# A nanobody against the helices and loop of a bacterial ABM domain

The site on this bacterial ABM domain-containing protein posed a problem of mixed chemistry. Its helices placed acidic, basic and amide side chains among leucines and alanines, while a neighbouring loop set a glutamate among aliphatic residues and prolines. A binder had to cover the nonpolar surface without depriving the polar groups of water or a substitute partner.

Target sequence: MSGQQVTVTARLKVKQGLEDRLREEFEPVIALTRSEDGCINYDLHQSIEDPSLFLLHENWASQAILDLHLQQPYIRALGAKAEEFLVEPPEVKLWQQIVNN

Starting nanobody: QVQLVESGGGLAKPGGSLRLSCVATGTTIDNYFLGWYRQAPGKDRELVAEISSTRVIVYADSVKGRFTISRDDAKNAVYLQMSDLKSEDTAVYYCNILSITAIFGPPGEGDYWGQGTRVTVSS

All structures and outcomes here came from computer modelling, and none was measured at the bench. Residues are numbered sequentially along each chain, not by an antibody scheme.

In the starting model, the binder's CDR1 and CDR2 met the helix bearing target D67 and Q71. CDR3 reached across target L70 to the strand at V92 and the loop around P89. Each mutant was made from the running best and compared with it.

## The helical face and its surroundings

The first mutant was V56->L + G105->Y. In CDR2, V56 lay against target A64, D67 and L68, with its backbone hydrogen-bonded to Q71, while G105 in CDR3 only grazed target G79 and P89. Predicted affinity was much lower. L56 kept the hydrogen bond but packed against A64 alone, and Y105 reached target E83, E88, P89 and P90. Leucine may have fitted the helix poorly, or CDR3 may have needed the backbone freedom of glycine.

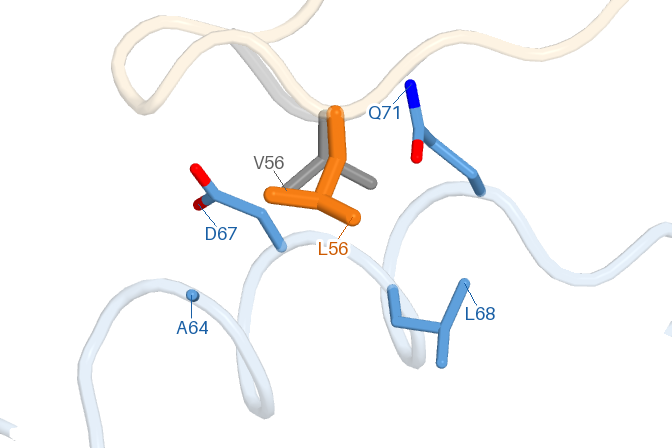
V56->L beside target A64, D67, L68 and Q71, with the old side chain gray, the new one orange and target residues blue. Only one of the repeated predictions is pictured each time, with dashes for its possible hydrogen bonds; the text goes by what most predictions agree on, which may be fewer bonds.

F33->Y + P106->V altered a CDR1 ring resting on target D67, L70 and Q71, and a CDR3 proline touching target E83 and P89. The modelled interface deteriorated. Y33 kept the ring's contacts and added a hydrogen bond to D67, whereas V106 touched only P89. The new bond may not have repaid the cost of desolvating a hydroxyl, or the loop may have missed the rigidity of proline.

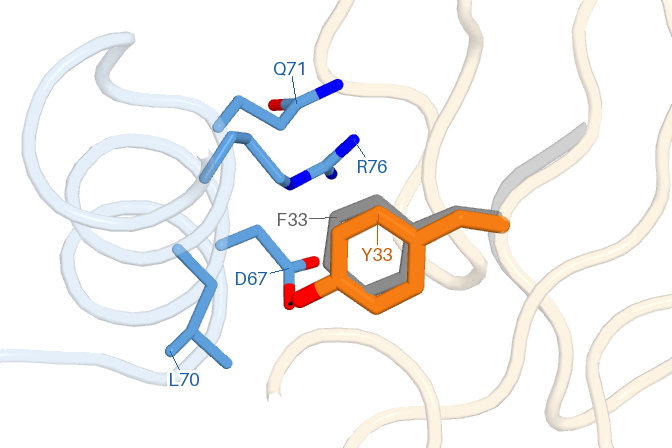
F33->Y with target D67, L70, Q71 and R76.

L34->A shortened a CDR1 residue that had no persistent contact with the target. It was predicted to be beneficial, and the mutant became the running best. A34 also stayed clear of the target, and binder I100 lost its contact with target L94. The contacts did not explain the gain, which perhaps arose from repacking within the nanobody.

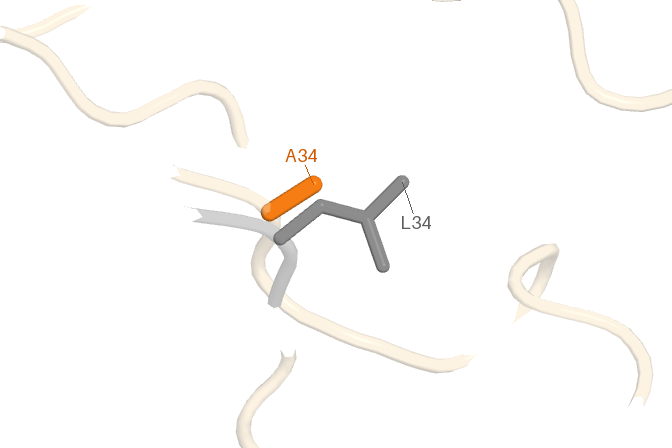
L34->A, with no target residue near enough to be drawn.

With A34 in place, V58->I + P106->F changed a CDR2 valine that leaned on target Q71 and the proline, which now touched only target P89. Predicted affinity fell. I58 still met Q71, and F106 spread over target E83, L86, E88, P89 and P90, while binder F104 traded target G79 for L70. Extra bulk at 58 or the shift of F104 might have offset the wider coverage.

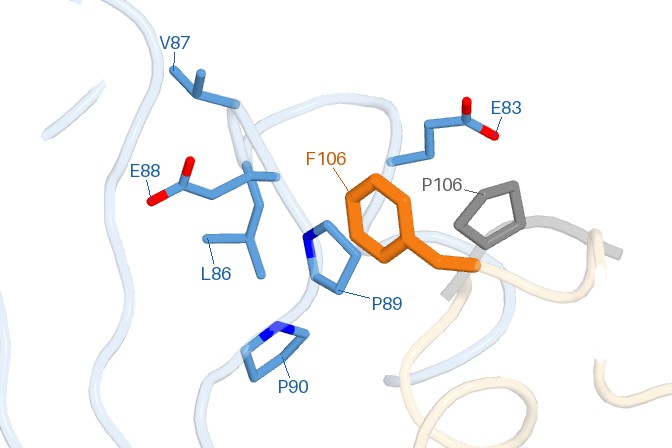
P106->F with target E83 and the loop from L86 to P90.

L98->V + G105->H involved CDR3 residues that merely brushed target R76 and P89, respectively. The pair was predicted to be strongly deleterious. Neither new side chain held a contact, although binder I100 gained target L94 and binder T101 gained target V92. With so little contact lost, an altered CDR3 conformation was a possible cause.

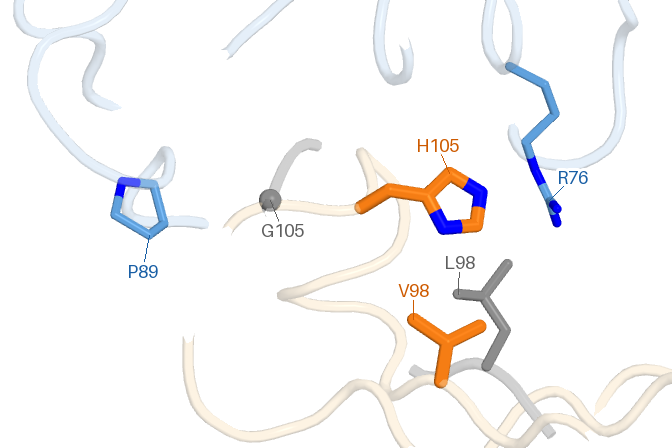
L98->V + G105->H with target R76 and P89.

## The patch around target D67

F33->D put a carboxylate in place of the ring covering target D67, L70 and Q71. The modelled interface deteriorated severely, and the nanobody could not be placed reliably on the target. Aspartate probably both uncovered L70 and repelled D67.

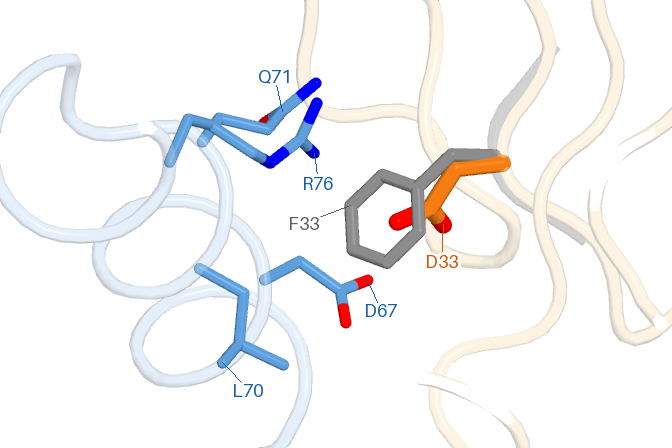
F33->D laid onto the earlier design's pose, with target D67, L70, Q71 and R76.

F33->N + F104->Q substituted amides for that same ring and for a CDR3 ring lying on target I75, G79 and P90. Predicted affinity dropped steeply, and the binding geometry was again uncertain. Amides were presumably poor partners for these nonpolar surfaces, though the share of each mutation was unknown.

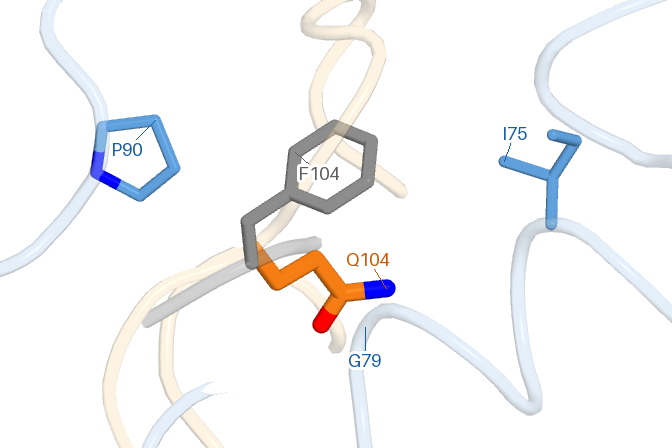
F104->Q with target I75, G79 and P90.

S52->G + V56->I changed a CDR2 serine that touched and hydrogen-bonded to target D67, along with the valine on target A64, D67 and L68. The result was a much poorer modelled interface. G52 only skimmed D67 and Q71, while I56 retained A64 and L68 but lost D67 and the backbone bond to Q71. The missing hydrogen bonds likely loosened the hold of CDR2 on the helix.

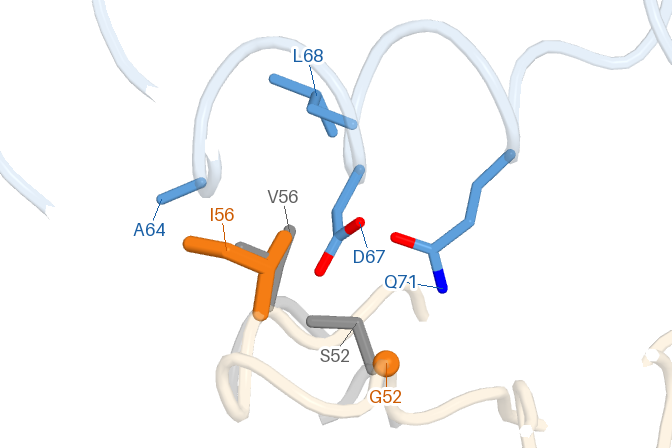
S52->G + V56->I with target A64, D67, L68 and Q71.

## The target loop

A102->G + P106->F combined a change at a CDR3 alanine lacking stable target contacts with replacement of the proline on target P89. Predicted affinity was higher, and both mutations joined A34 in the running best. G102 made no lasting contact, but F106 covered target E83, L86, V87, E88 and P89. Elsewhere in the binder, I100 gained target V92, E109 gained target P89, and F104 exchanged target G79 for A82. Because P106->F had fared worse alongside V58->I, glycine may have helped CDR3 seat the ring, or I58 may have masked its benefit earlier.

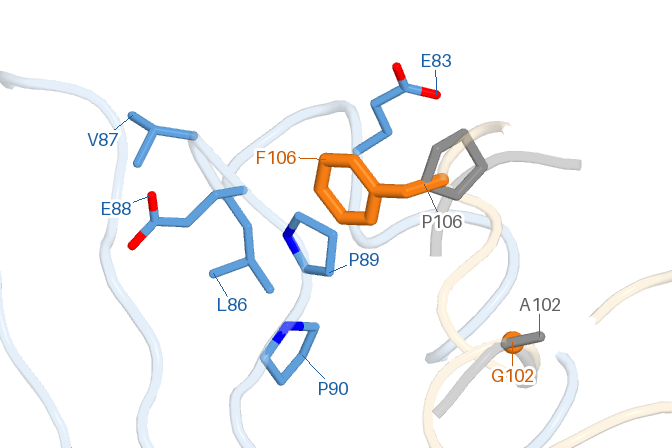
A102->G + P106->F with target E83 and the loop from L86 to P90.

## CDR2 along the helix

E50->Y replaced a glutamate that hydrogen-bonded to target Q71 and formed a salt bridge with target R76. The mutation was predicted to be highly deleterious. Y50 simply rested on Q71, which also lost its bond to the binder's V56 backbone and its contact with V58. Tyrosine could not supply the charge, and its bulk probably disturbed the arrangement around Q71.

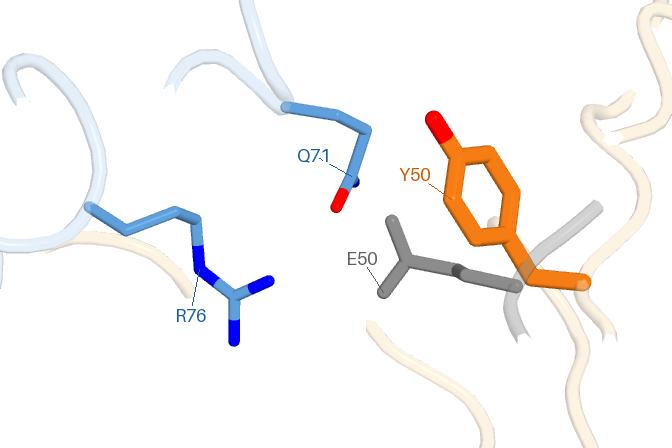
E50->Y with target Q71 and R76.

S53->R lengthened a side chain that scarcely reached target D67. This change was predicted to be neutral and was not kept. R53 made only glancing contacts with target Q63, D67 and L94. Binder T54 gained packing on target A64 and D67 and a backbone bond to D67, while binder V56 lost D67. These shifts may have cancelled, and the added charge formed no salt bridge.

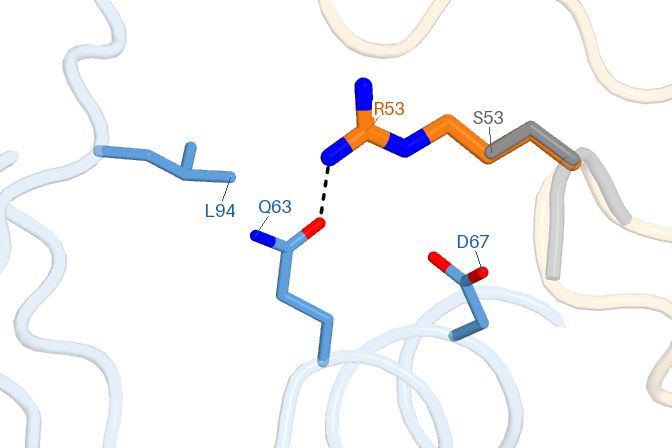
S53->R with target Q63, D67 and L94.

F33->L + V56->L introduced leucines for the ring on target D67, L70 and Q71 and the valine on target A64, D67 and L68. Predicted affinity fell sharply, and no dependable pose emerged. Hydrophobicity alone seemed insufficient, with shape mattering at one or both positions.

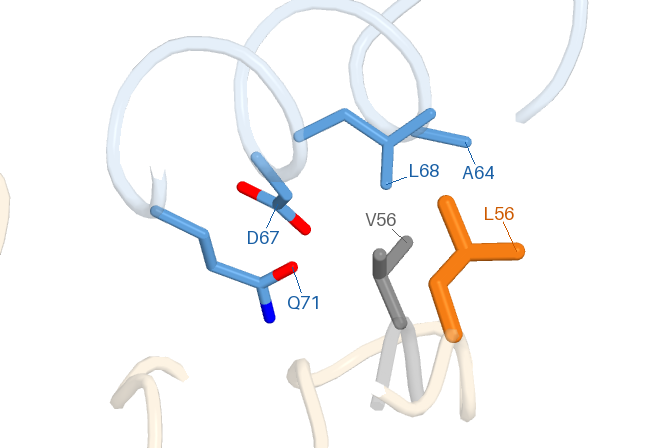
V56->L with target A64, D67, L68 and Q71.

V56->A + L98->D trimmed the same valine and placed a charge where leucine had lightly touched target R76. The modelled interface deteriorated greatly. A56 kept the backbone bond to target Q71 but packed only on L68, and D98 found no steady partner on the target. Reduced packing and an unpaired carboxylate were both plausible causes.

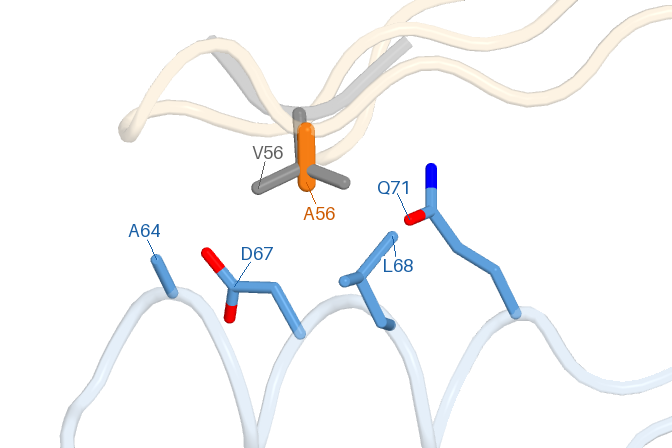
V56->A with target A64, D67, L68 and Q71.

## From the target loop to the strand and L70

F106->Y added a hydroxyl to the ring spanning target E83 and L86 through P89. Predicted affinity was lower. Y106 hydrogen-bonded to the backbone of target E88 but gave up L86 and V87. Binder E109 also lost target P89, while binder F104 regained target G79. Accommodating the hydroxyl apparently drew the ring away from its aliphatic partners.

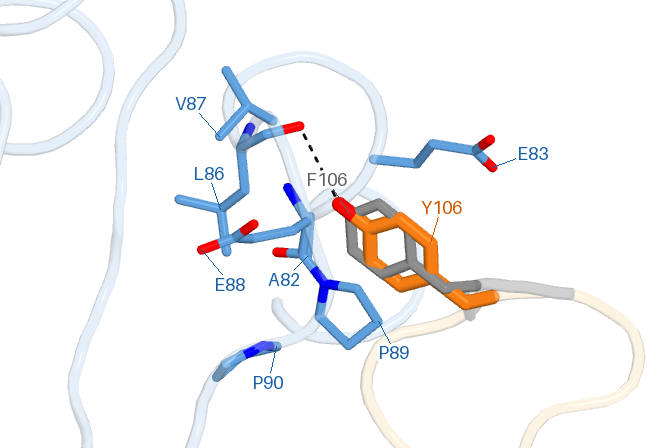
F106->Y with target A82, E83 and the loop from L86 to P90.

F104->L + F106->Y paired that mutation with replacement of the ring now resting on target A82 and P90. Together they were predicted to be strongly deleterious. L104 made only marginal contacts, while Y106 lay on target V87, E88 and P89 and bonded to the V87 backbone. The loss exceeded that from tyrosine alone, suggesting that leucine underfilled the space at 104.

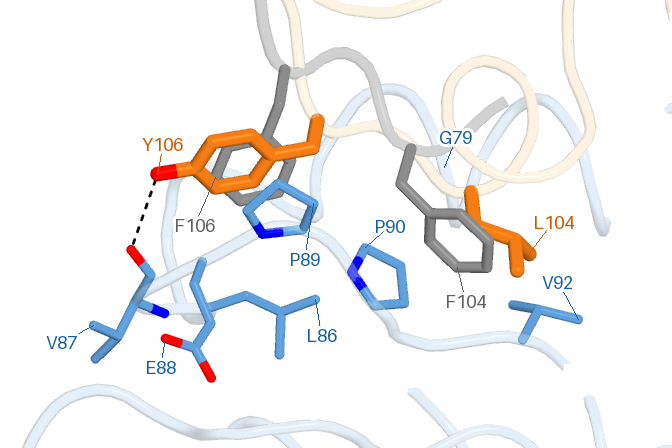
F104->L + F106->Y with target G79, L86 through P90, and V92.

F104->L was then made alone, removing the ring from target A82 and P90. Predicted affinity was again far lower. L104 settled on target V92, and binder F106 exchanged target V87 for P90. This mutant isolated the importance of F104, whose broad ring probably bridged helix and loop better than a branched chain could.

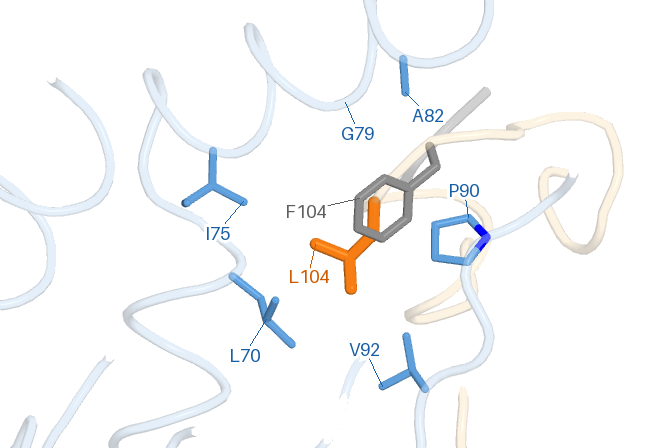
F104->L with target L70, I75, G79, A82, P90 and V92.

G102->A + F106->G restored alanine at a position without steady contacts and removed the ring covering target E83 and L86 through P89. The modelled interface became much worse. A102 stayed off the target, G106 hardly reached E83 and P89, and binder F104 and E109 lost target A82 and P89, respectively. Uncovering the loop was the likeliest cause, although alanine may have contributed.

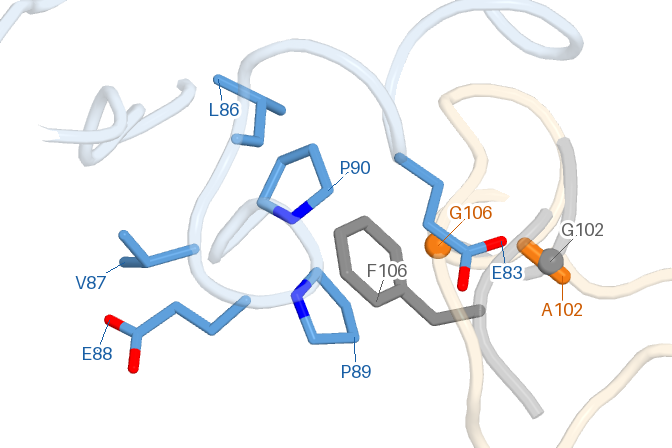
G102->A + F106->G with target E83 and the loop from L86 to P90.

I100->N + F106->H changed an isoleucine lying on target L70, V92 and L94, together with the ring on the target loop. A large fall in predicted affinity followed. N100 just grazed L70, and H106 retained only target P89. Binder T54, I103 and E109 lost target Q63, L70 and P89, respectively. The more polar side chains probably matched these nonpolar patches badly, unsettling the wider interface.

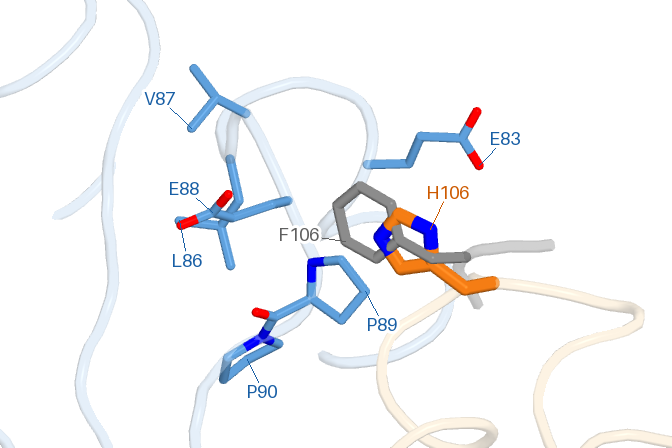
F106->H with target E83 and the loop from L86 to P90.

F33->A cut the side chain on target D67, L70 and Q71 back to a methyl group. It was predicted to be severely deleterious. A33 maintained no contact with the target. Since no charge had been introduced, losing the ring appeared sufficient to cause the damage.

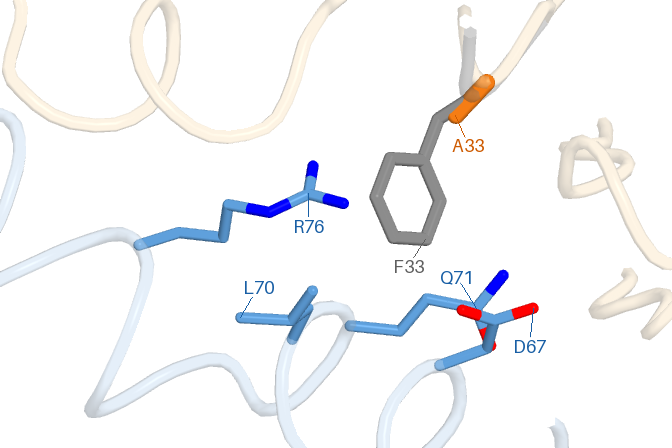
F33->A with target D67, L70, Q71 and R76.

## The interface as a whole

The best design overall carried L34->A + A102->G + P106->F. Its interface was modelled with confidence, and its predicted affinity was far higher than that of the starting nanobody.

Final sequence: QVQLVESGGGLAKPGGSLRLSCVATGTTIDNYFAGWYRQAPGKDRELVAEISSTRVIVYADSVKGRFTISRDDAKNAVYLQMSDLKSEDTAVYYCNILSITGIFGFPGEGDYWGQGTRVTVSS

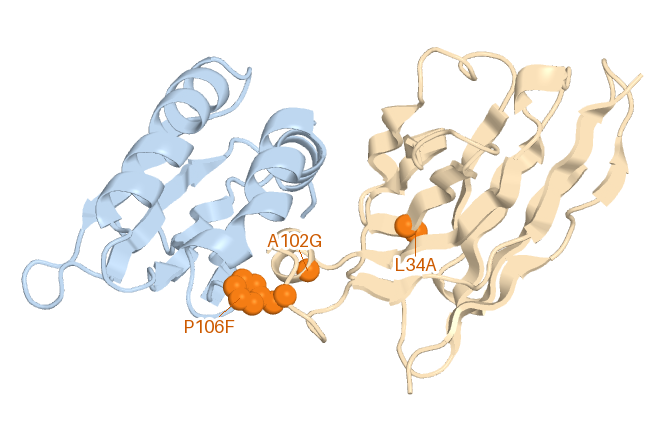
The final complex, with the target pale blue, the binder pale orange and the side chains that differ from the start as orange spheres.

The predictions favored phenylalanine at binder positions 33, 104 and 106, lying respectively on the target helix around L70, between target A82 and P90, and along the target loop. They also favored glutamate at 50, paired with target Q71 and R76. Single mutations supported each of these choices, as well as alanine at 34, which lay outside the contact surface.

On the weaker evidence of paired mutations, the models favored keeping the binder's S52 hydroxyl on target D67, compact valines at 56 and 58 against the helix, an aliphatic I100 against the strand, and glycines at 102 and 105. Position 53 tolerated arginine without benefit. The changes to avoid were shrinking the aromatic side chains, making them more polar, and giving up the salt bridge. An added hydrogen bond was not predicted to compensate for lost nonpolar packing.